Target: a DUF3283 family protein from Aeromonas.

Target sequence: MSHNLALLPSAERQRIELIKQAHLLVWRRRRNEIGREVVVAAIDEVDEEHREWFRQQLNAIRGQA

Starting antibody Fv, with heavy (HC) and light (LC) chains each numbered sequentially: VH: EVQLVESGGGLVQPGRSLRLSCTASGFTFEYARMDWVRQAPGKGLEWVAEIRKEPEDYHTEYAESVKGRFTISRDDSKSIVYLQMNSLRTEDTALYYCTRVAFIFLLTRNLYFMSVWGKGTTVTVSS VL: DIQMTQSPSSVSASVGDRVTITCRASQSIGISLNWYQQKPGKAPKLLIYKVDSLRSGVPSRFSGSGSGTDFTLTISSLQPEDFASYFCQQRYTDVATFGGGTKVEME

Computed backbone of the complex, before any changes:
């Protein structure tokens, strides 16, 4: 098995990056550094196959605090 | 489906004006930054202008080559971005693309990129 | 403004070849570097953002590397659909700048 992220299926690589972005979005929202429109725009950019999953990640991270 | 459709291109004489329109659909237009990029025949890509969204006070930026002559604007109620091109020159001849700008967070800044492109509208400035 | 110097301006290659395209910035841009692909008669599309992050649907034969001033796009095994022009772009400043482009054409 390769340890290089570039060898993972494209969908897995995208979700790894999306988790990082979800944490940053929630953290910056809590600090009033970004408005809700930034979160909506980020969701709009997510490919359709991951979009509902991304929303679920955002909600889960929000609930941890 | 996300779509950007440019219109308003044509043949005009140097010194004249033209207004381009880009109609957007399939995303929350008012929450996106929008750019214009042009490509002269047989040449590379040149960024022209950007307009930001309402929470950013609709801030605009321009390439030095068009500053003072071109004005980017938007109508969020119609989901249209415009490029008003005044004092046109032969060097402005190009295919003009409308683009939706997206971003990701980096640790100390944001990275912006042009995530969706229209088909372009052709502007020819010739005497 | 930051100047982006892209080389080569064109490359003739065959299916299966490894193709390497370089992009050099006139000052450090960190990792604020994107790559776009433009097929003949078509609009550009985003290929890679943040140096090495592939856009959805981009095959794994594409890869990017670099930081600071020197960046590379690599196609590990060229396919027929990869004959196109490629452009790097910096977004480190509010004024975006593209490289001059590299045309990858069939030998």
């Amino acid at each position: 098995m390769s340890h290089n992220l570039a060898l993972l299926p494209s969908a897995e690589r995208q979700r790894i990056e999306l988790i990082k972005q979800a944490h940053l979005l929630v953290w910056r929202r809590r600090r009033n550094e970004i408005g809700r429109e930034v979160v909506v725009a980020a969701i709009d950019e997510v490919d359709e196959e991951h979009r509902e999953w991304f929303r679920q990640q955002l909600n889960a991270i929000r609930g941890q605090a | 489906e996300v779509q950007l459709v440019e219109s308003g291109g044509g043949l005009v004489q140097p010194g004249r004006s033209l207004r381009l329109s880009c109609t957007a659909s399939g995303f929350t237009f008012e929450y996106a930054r929008m750019d214009w990029v042009r490509q002269a025949p047989g040449k590379g890509l040149e960024w022209v202008a950007e307009i930001r969204k309402e929470p950013e006070d609709y801030h605009t930026e321009y390439a030095e080559s068009v500053k003072g002559r071109f004005t980017i604007s938007r109508d969020d109620s119609k989901s249209i971005v415009y490029l008003q091109m005044n004092s046109l020159r032969t060097e402005d001849t190009a295919l003009y693309y409308c683009t939706r700008v997206a971003f990701i967070f980096l640790l100390t800044r944001n990275l912006y990129f042009m995530s969706v492109w229209g088909k372009g509208t052709t502007v020819t400035v010739s005497s | 403004d930051i100047q982006m110097t892209q080389s080569p301006s064109s490359v003739s290659a065959s299916v299966g070849d490894r193709v390497t395209i370089t992009c050099r910035a006139s000052q450090s841009i960190g990792i604020s570097l994107n790559w776009y692909q433009q097929k003949p008669g078509k609009a550009p599309k985003l290929l890679i953002y943040k140096v090495d992050s592939l856009r959805s649907g981009v095959p794994s034969r594409f890869s990017g590397s670099g930081s600071g001033t020197d960046f590379t796009l690599t196609i590990s095994s060229l396919q027929p659909e990869d004959f196109a022009s490629y452009f790097c772009q910096q977004r480190y400043t509010d004024v975006a700048t593209f490289g001059g482009g590299t045309k990858v054409e069939m030998e």

All structures and binding outcomes described here are computed predictions rather than measurements.

## Mutant 1

With isoleucine in place of HC Phe27 and arginine in place of HC Lys53, this mutant is inferior by the score to its parent, the starting design. In the parent, HC Phe27 rests against target Asp44 and HC Lys53 against target Glu37. The mutant cannot be placed reliably on the target, so its contacts are unknown, and neither substitution can be blamed alone.

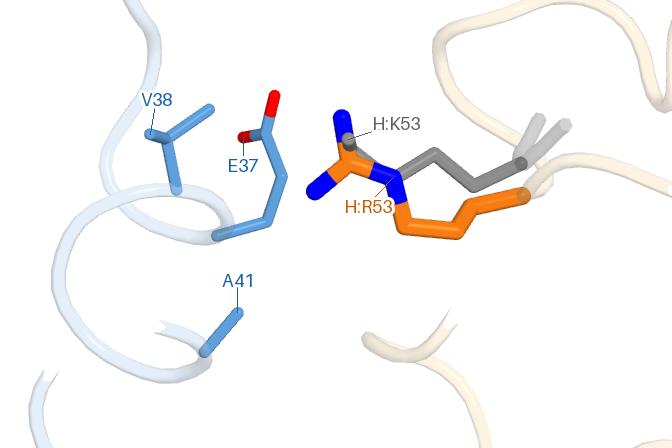
Arginine (orange) in place of HC Lys53 (gray), with target Glu37, Val38 and Ala41 in blue. In every panel, a dashed line is a polar contact in that particular model; the text goes by what most predictions agree on, which may be fewer bonds.

## Mutant 2

Histidine in place of HC Phe27, together with isoleucine in place of HC Leu106, is predicted to weaken binding. The parent's HC Leu106 hydrogen-bonds through its backbone to target Arg28. Isoleucine branches nearer the backbone and could disturb that bond, while histidine puts a smaller, more polar ring beside target Asp44. No dependable structure is available to test either idea.

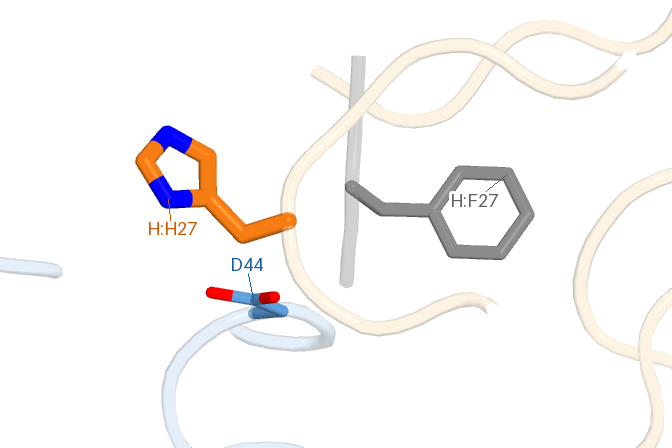
Histidine in place of HC Phe27, with target Asp44.

## Mutant 3

Aspartate in place of HC Thr28 and serine in place of HC Asn110 leave predicted binding about the same, and the parent stays. The aspartate keeps threonine's contact with target Val40 and backbone hydrogen bond to target Asp44, but trades the side-chain bond for packing against that like-charged residue. The serine loses a marginal contact with target Arg28. These apparent costs do not show in the outcome.

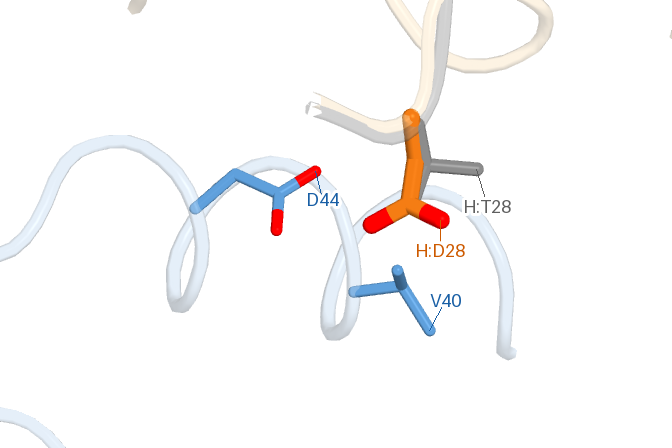
Aspartate in place of HC Thr28, with target Val40 and Asp44.

## Mutant 4

Asparagine in place of HC Lys53, combined with leucine in place of HC Phe105, is predicted to strengthen binding, and this mutant becomes the parent. The asparagine gives up contact with target Glu37. In CDR-H3, the leucine retains the backbone hydrogen bond to target Gln21 and the packing against Leu24 and Leu25, but not against Arg28 and Ile34.

Nearby, HC Phe103 gains contact with target Ala41 and Ala42, while LC Ser56 stops packing against target Asp47. The smaller leucine may let the loop settle better on this nonpolar helical surface, although the two substitutions are not tested separately.

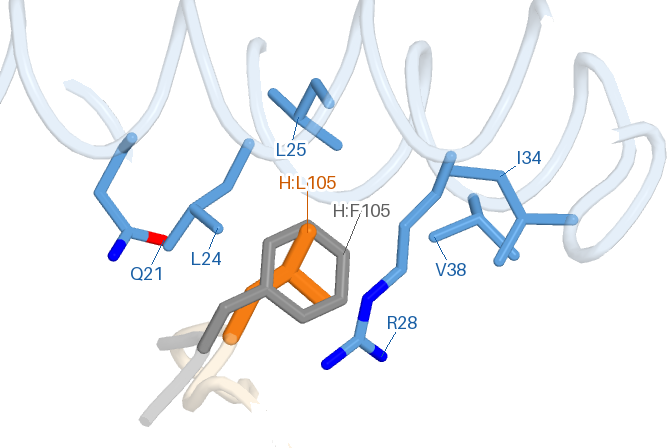
Leucine in place of HC Phe105, with target Gln21, Leu24, Leu25, Arg28, Ile34 and Val38.

## Mutant 5

Tyrosine in place of both HC Leu105 and HC Phe113 is predicted to weaken binding greatly. In the parent, the leucine meets target Leu24 and Leu25, and the phenylalanine lies against target Glu45. Added bulk and hydroxyl groups may fit poorly at either site, but the modelled complex is too uncertain to show this.

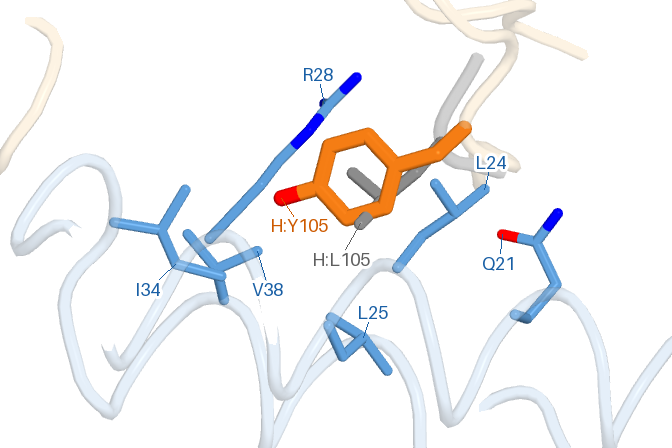
Tyrosine in place of HC Leu105, with target residues including Gln21, Leu24 and Leu25.

## Mutant 6

Phenylalanine in place of HC Tyr31 is about level with the parent by the score and is not carried forward. Both rings lie against target Glu37 and Val40, which suggests that the ring supplies this CDR-H1 contact and the hydroxyl adds little.

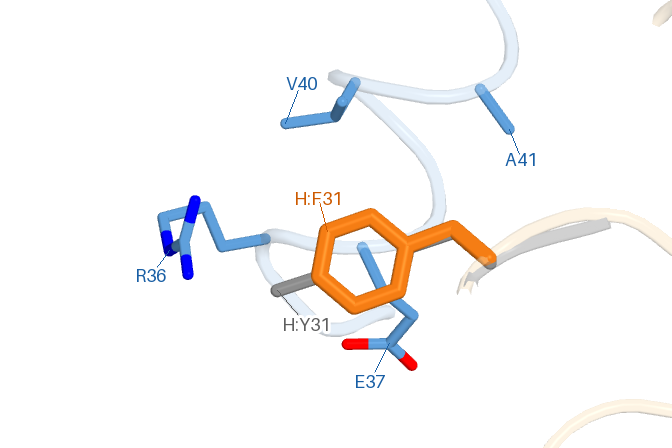
Phenylalanine in place of HC Tyr31, with target Arg36, Glu37, Val40 and Ala41.

## Mutant 7

Lysine in place of LC Ser56 is inferior by the score. The serine, in CDR-L2, hydrogen-bonds to Asp47 in a target loop. Lysine instead leans against that residue and forms a salt bridge with target Glu49. An ion pair made by a long, flexible side chain may not repay the loss of the short hydrogen bond.

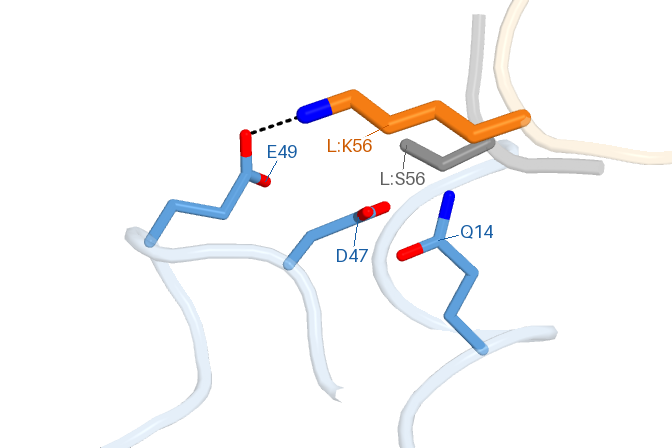
Lysine in place of LC Ser56, with target Gln14, Asp47 and Glu49.

## Mutant 8

With serine in place of LC Thr93, predicted binding is essentially unchanged, and the parent is retained. Neither residue at this CDR-L3 position touches the target consistently, so the missing methyl group probably matters little to the interface.

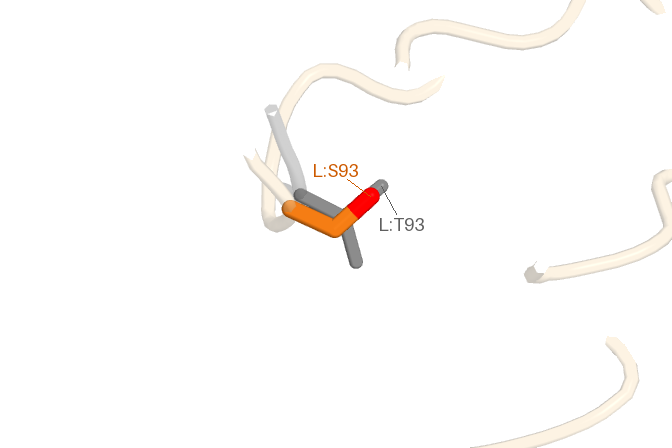
Serine in place of LC Thr93, with no target residue near enough to draw.

## Mutant 9

Serine in place of HC Ile104 and aspartate in place of HC Leu107 are together predicted to weaken binding. The parent's isoleucine sits against target Gln21, and its leucine makes a backbone hydrogen bond to target Arg28. Although aspartate might attract that arginine, removing two hydrophobic side chains could cost packing or alter the shape of CDR-H3. The mutant yields no trustworthy binding geometry to settle the matter.

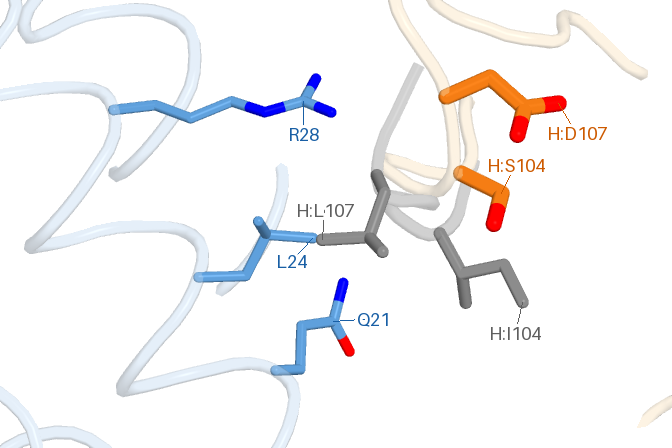
Aspartate in place of HC Leu107 and serine in place of HC Ile104, with target Gln21, Leu24 and Arg28.

## Mutant 10

The mutant with histidine in place of both HC Arg100 and HC Phe113 is far inferior by the score. Both parent residues engage target Glu45, the arginine by a salt bridge and the phenylalanine by packing. Histidine is shorter than arginine and mostly neutral, so loss of the bridge is plausible. However, the new contacts are unresolved, and either substitution could be responsible.

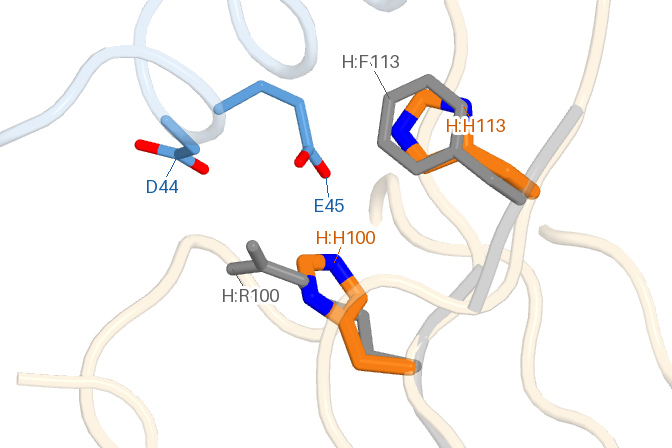
Histidine in place of HC Arg100 and HC Phe113, with target Asp44 and Glu45.

## Mutant 11

Asparagine in place of HC Ser115 is predicted to weaken binding sharply. The serine hydrogen-bonds to target Glu45, which HC Arg100, HC Phe113 and LC Arg55 also contact. This substitution alone leaves the antibody without a reliable placement, suggesting that the crowded site suits a small hydroxyl and has little room for an amide.

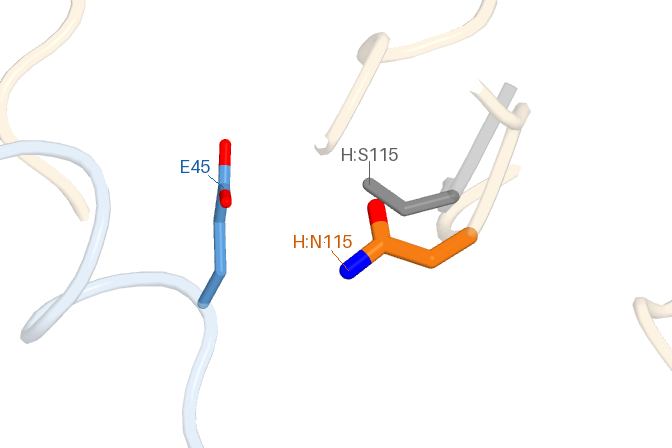
Asparagine in place of HC Ser115, with target Glu45.

## Mutant 12

Arginine in place of HC Phe27 proves inferior by the score. It replaces ring packing against target Asp44 with a salt bridge, but also presses against the like-charged target Arg51. HC Thr28 loses its contact with target Val40 and its backbone bond to Asp44, and HC Tyr31 exchanges target Glu37 for Ala41.

HC Arg100 gains a salt bridge to target Asp44, and HC Leu107 reaches target Trp27. Charge repulsion and the disturbance of CDR-H1 appear to outweigh these gains.

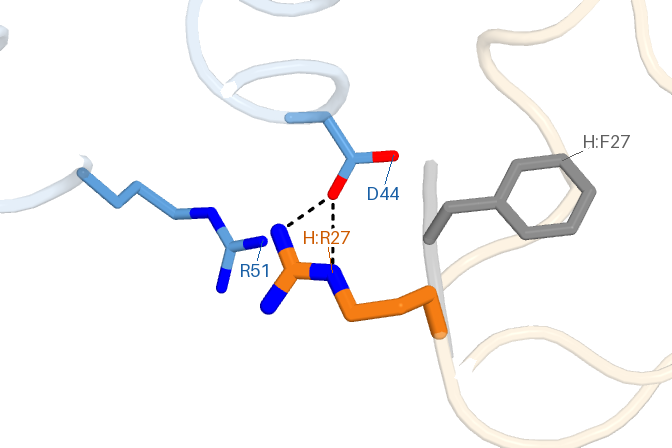
Arginine in place of HC Phe27, with target Asp44 and Arg51.

## Mutant 13

Pairing threonine in place of HC Ile104 with tyrosine in place of LC Arg55 is predicted to weaken binding. At target Gln21, isoleucine's packing gives way to a hydrogen bond. At target Glu45, arginine's salt bridge gives way to a hydrogen bond and packing. The new contacts seem not to compensate for the lost nonpolar surface, the lost charge, or both.

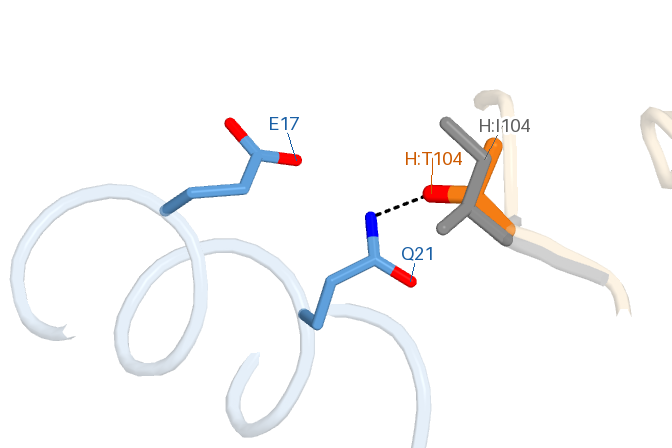
Threonine in place of HC Ile104, with target Glu17 and Gln21.

## Mutant 14

Threonine in place of HC Asn110 is superior by the score and is carried forward into the new parent. Both asparagine and threonine only graze target Arg28, so the contacts do not explain the gain.

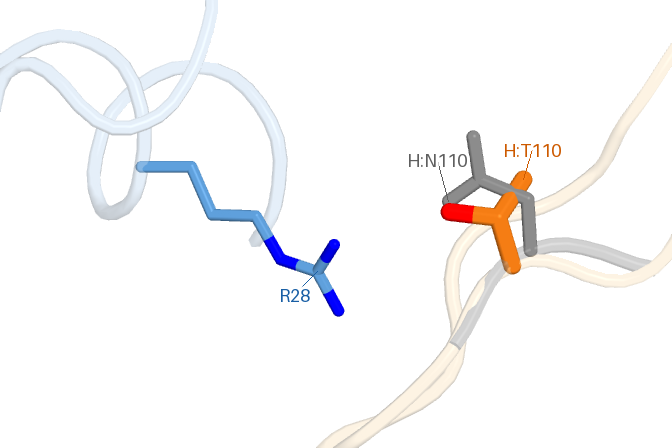
Threonine in place of HC Asn110, with target Arg28.

## Mutant 15

Glycine in place of HC Arg109 is predicted to strengthen binding, and this mutant takes over as parent. The arginine makes only glancing contact with target Arg28, whereas glycine forms a backbone hydrogen bond to it. Glycine's flexibility may let the backbone turn toward the target, and removing a positive charge near another may also help.

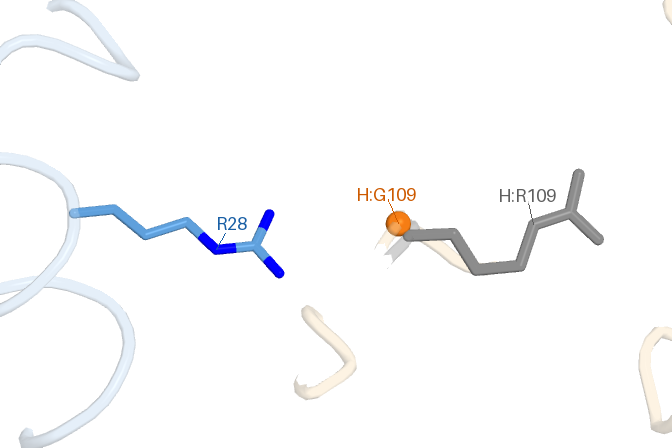
Glycine in place of HC Arg109, with target Arg28.

## Mutant 16

Histidine in place of HC Phe27, now on its own, is inferior to the parent by the score. Histidine still lies against target Asp44, but HC Thr28 loses its contact with target Val40 and its backbone bond to Asp44. The salt bridge from LC Arg55 to target Glu45 also disappears, and HC Glu1 approaches the like-charged target Glu48. As with mutant 12, the losses suggest that phenylalanine helps position its neighbours.

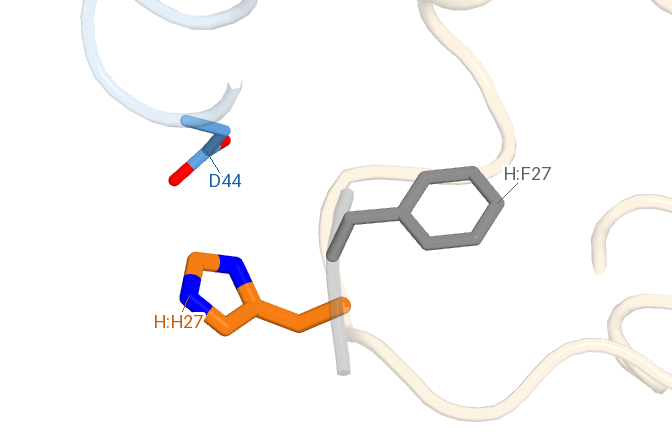
Histidine in place of HC Phe27, with target Asp44 and the parent overlaid on the mutant's pose.

## The final design and what the target favors

The best design is mutant 15, which carries asparagine in place of HC Lys53, leucine in place of HC Phe105, glycine in place of HC Arg109 and threonine in place of HC Asn110. It is far superior to the starting design by the score, and its interface is predicted with moderate confidence.

Final sequence: VH: EVQLVESGGGLVQPGRSLRLSCTASGFTFEYARMDWVRQAPGKGLEWVAEIRNEPEDYHTEYAESVKGRFTISRDDSKSIVYLQMNSLRTEDTALYYCTRVAFILLLTGTLYFMSVWGKGTTVTVSS VL: DIQMTQSPSSVSASVGDRVTITCRASQSIGISLNWYQQKPGKAPKLLIYKVDSLRSGVPSRFSGSGSGTDFTLTISSLQPEDFASYFCQQRYTDVATFGGGTKVEME

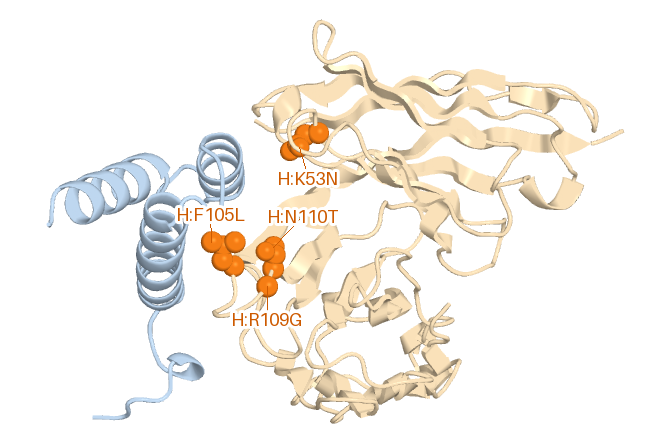
The final complex, with the target in pale blue, the antibody in pale orange and the substituted side chains as orange spheres.

The predictions favor enclosing target Glu45 with positive charges at HC 100 and LC 55, phenylalanine at HC 113 and a small hydroxyl at HC 115, although only the last is tested alone. Around target Asp44 and Val40, they favor phenylalanine at HC 27 and an intact backbone bond from HC 28, and accept either tyrosine or phenylalanine at HC 31. Serine at LC 56 suits target Asp47.

In CDR-H3, they favor nonpolar side chains at HC 103 to 105 against the target's helices, with leucine at HC 105 in the best combination. Target Arg28 is held by backbone bonds from HC Leu106, Leu107 and Gly109, and threonine is preferred at HC 110.

The predictions argue against enlarging HC Ser115, putting polar residues at HC 27, or adding a salt bridge at the expense of existing hydrogen bonds. On the less direct evidence of paired substitutions, they also disfavor making the hydrophobic stretch of CDR-H3 polar or removing positive charge around target Glu45.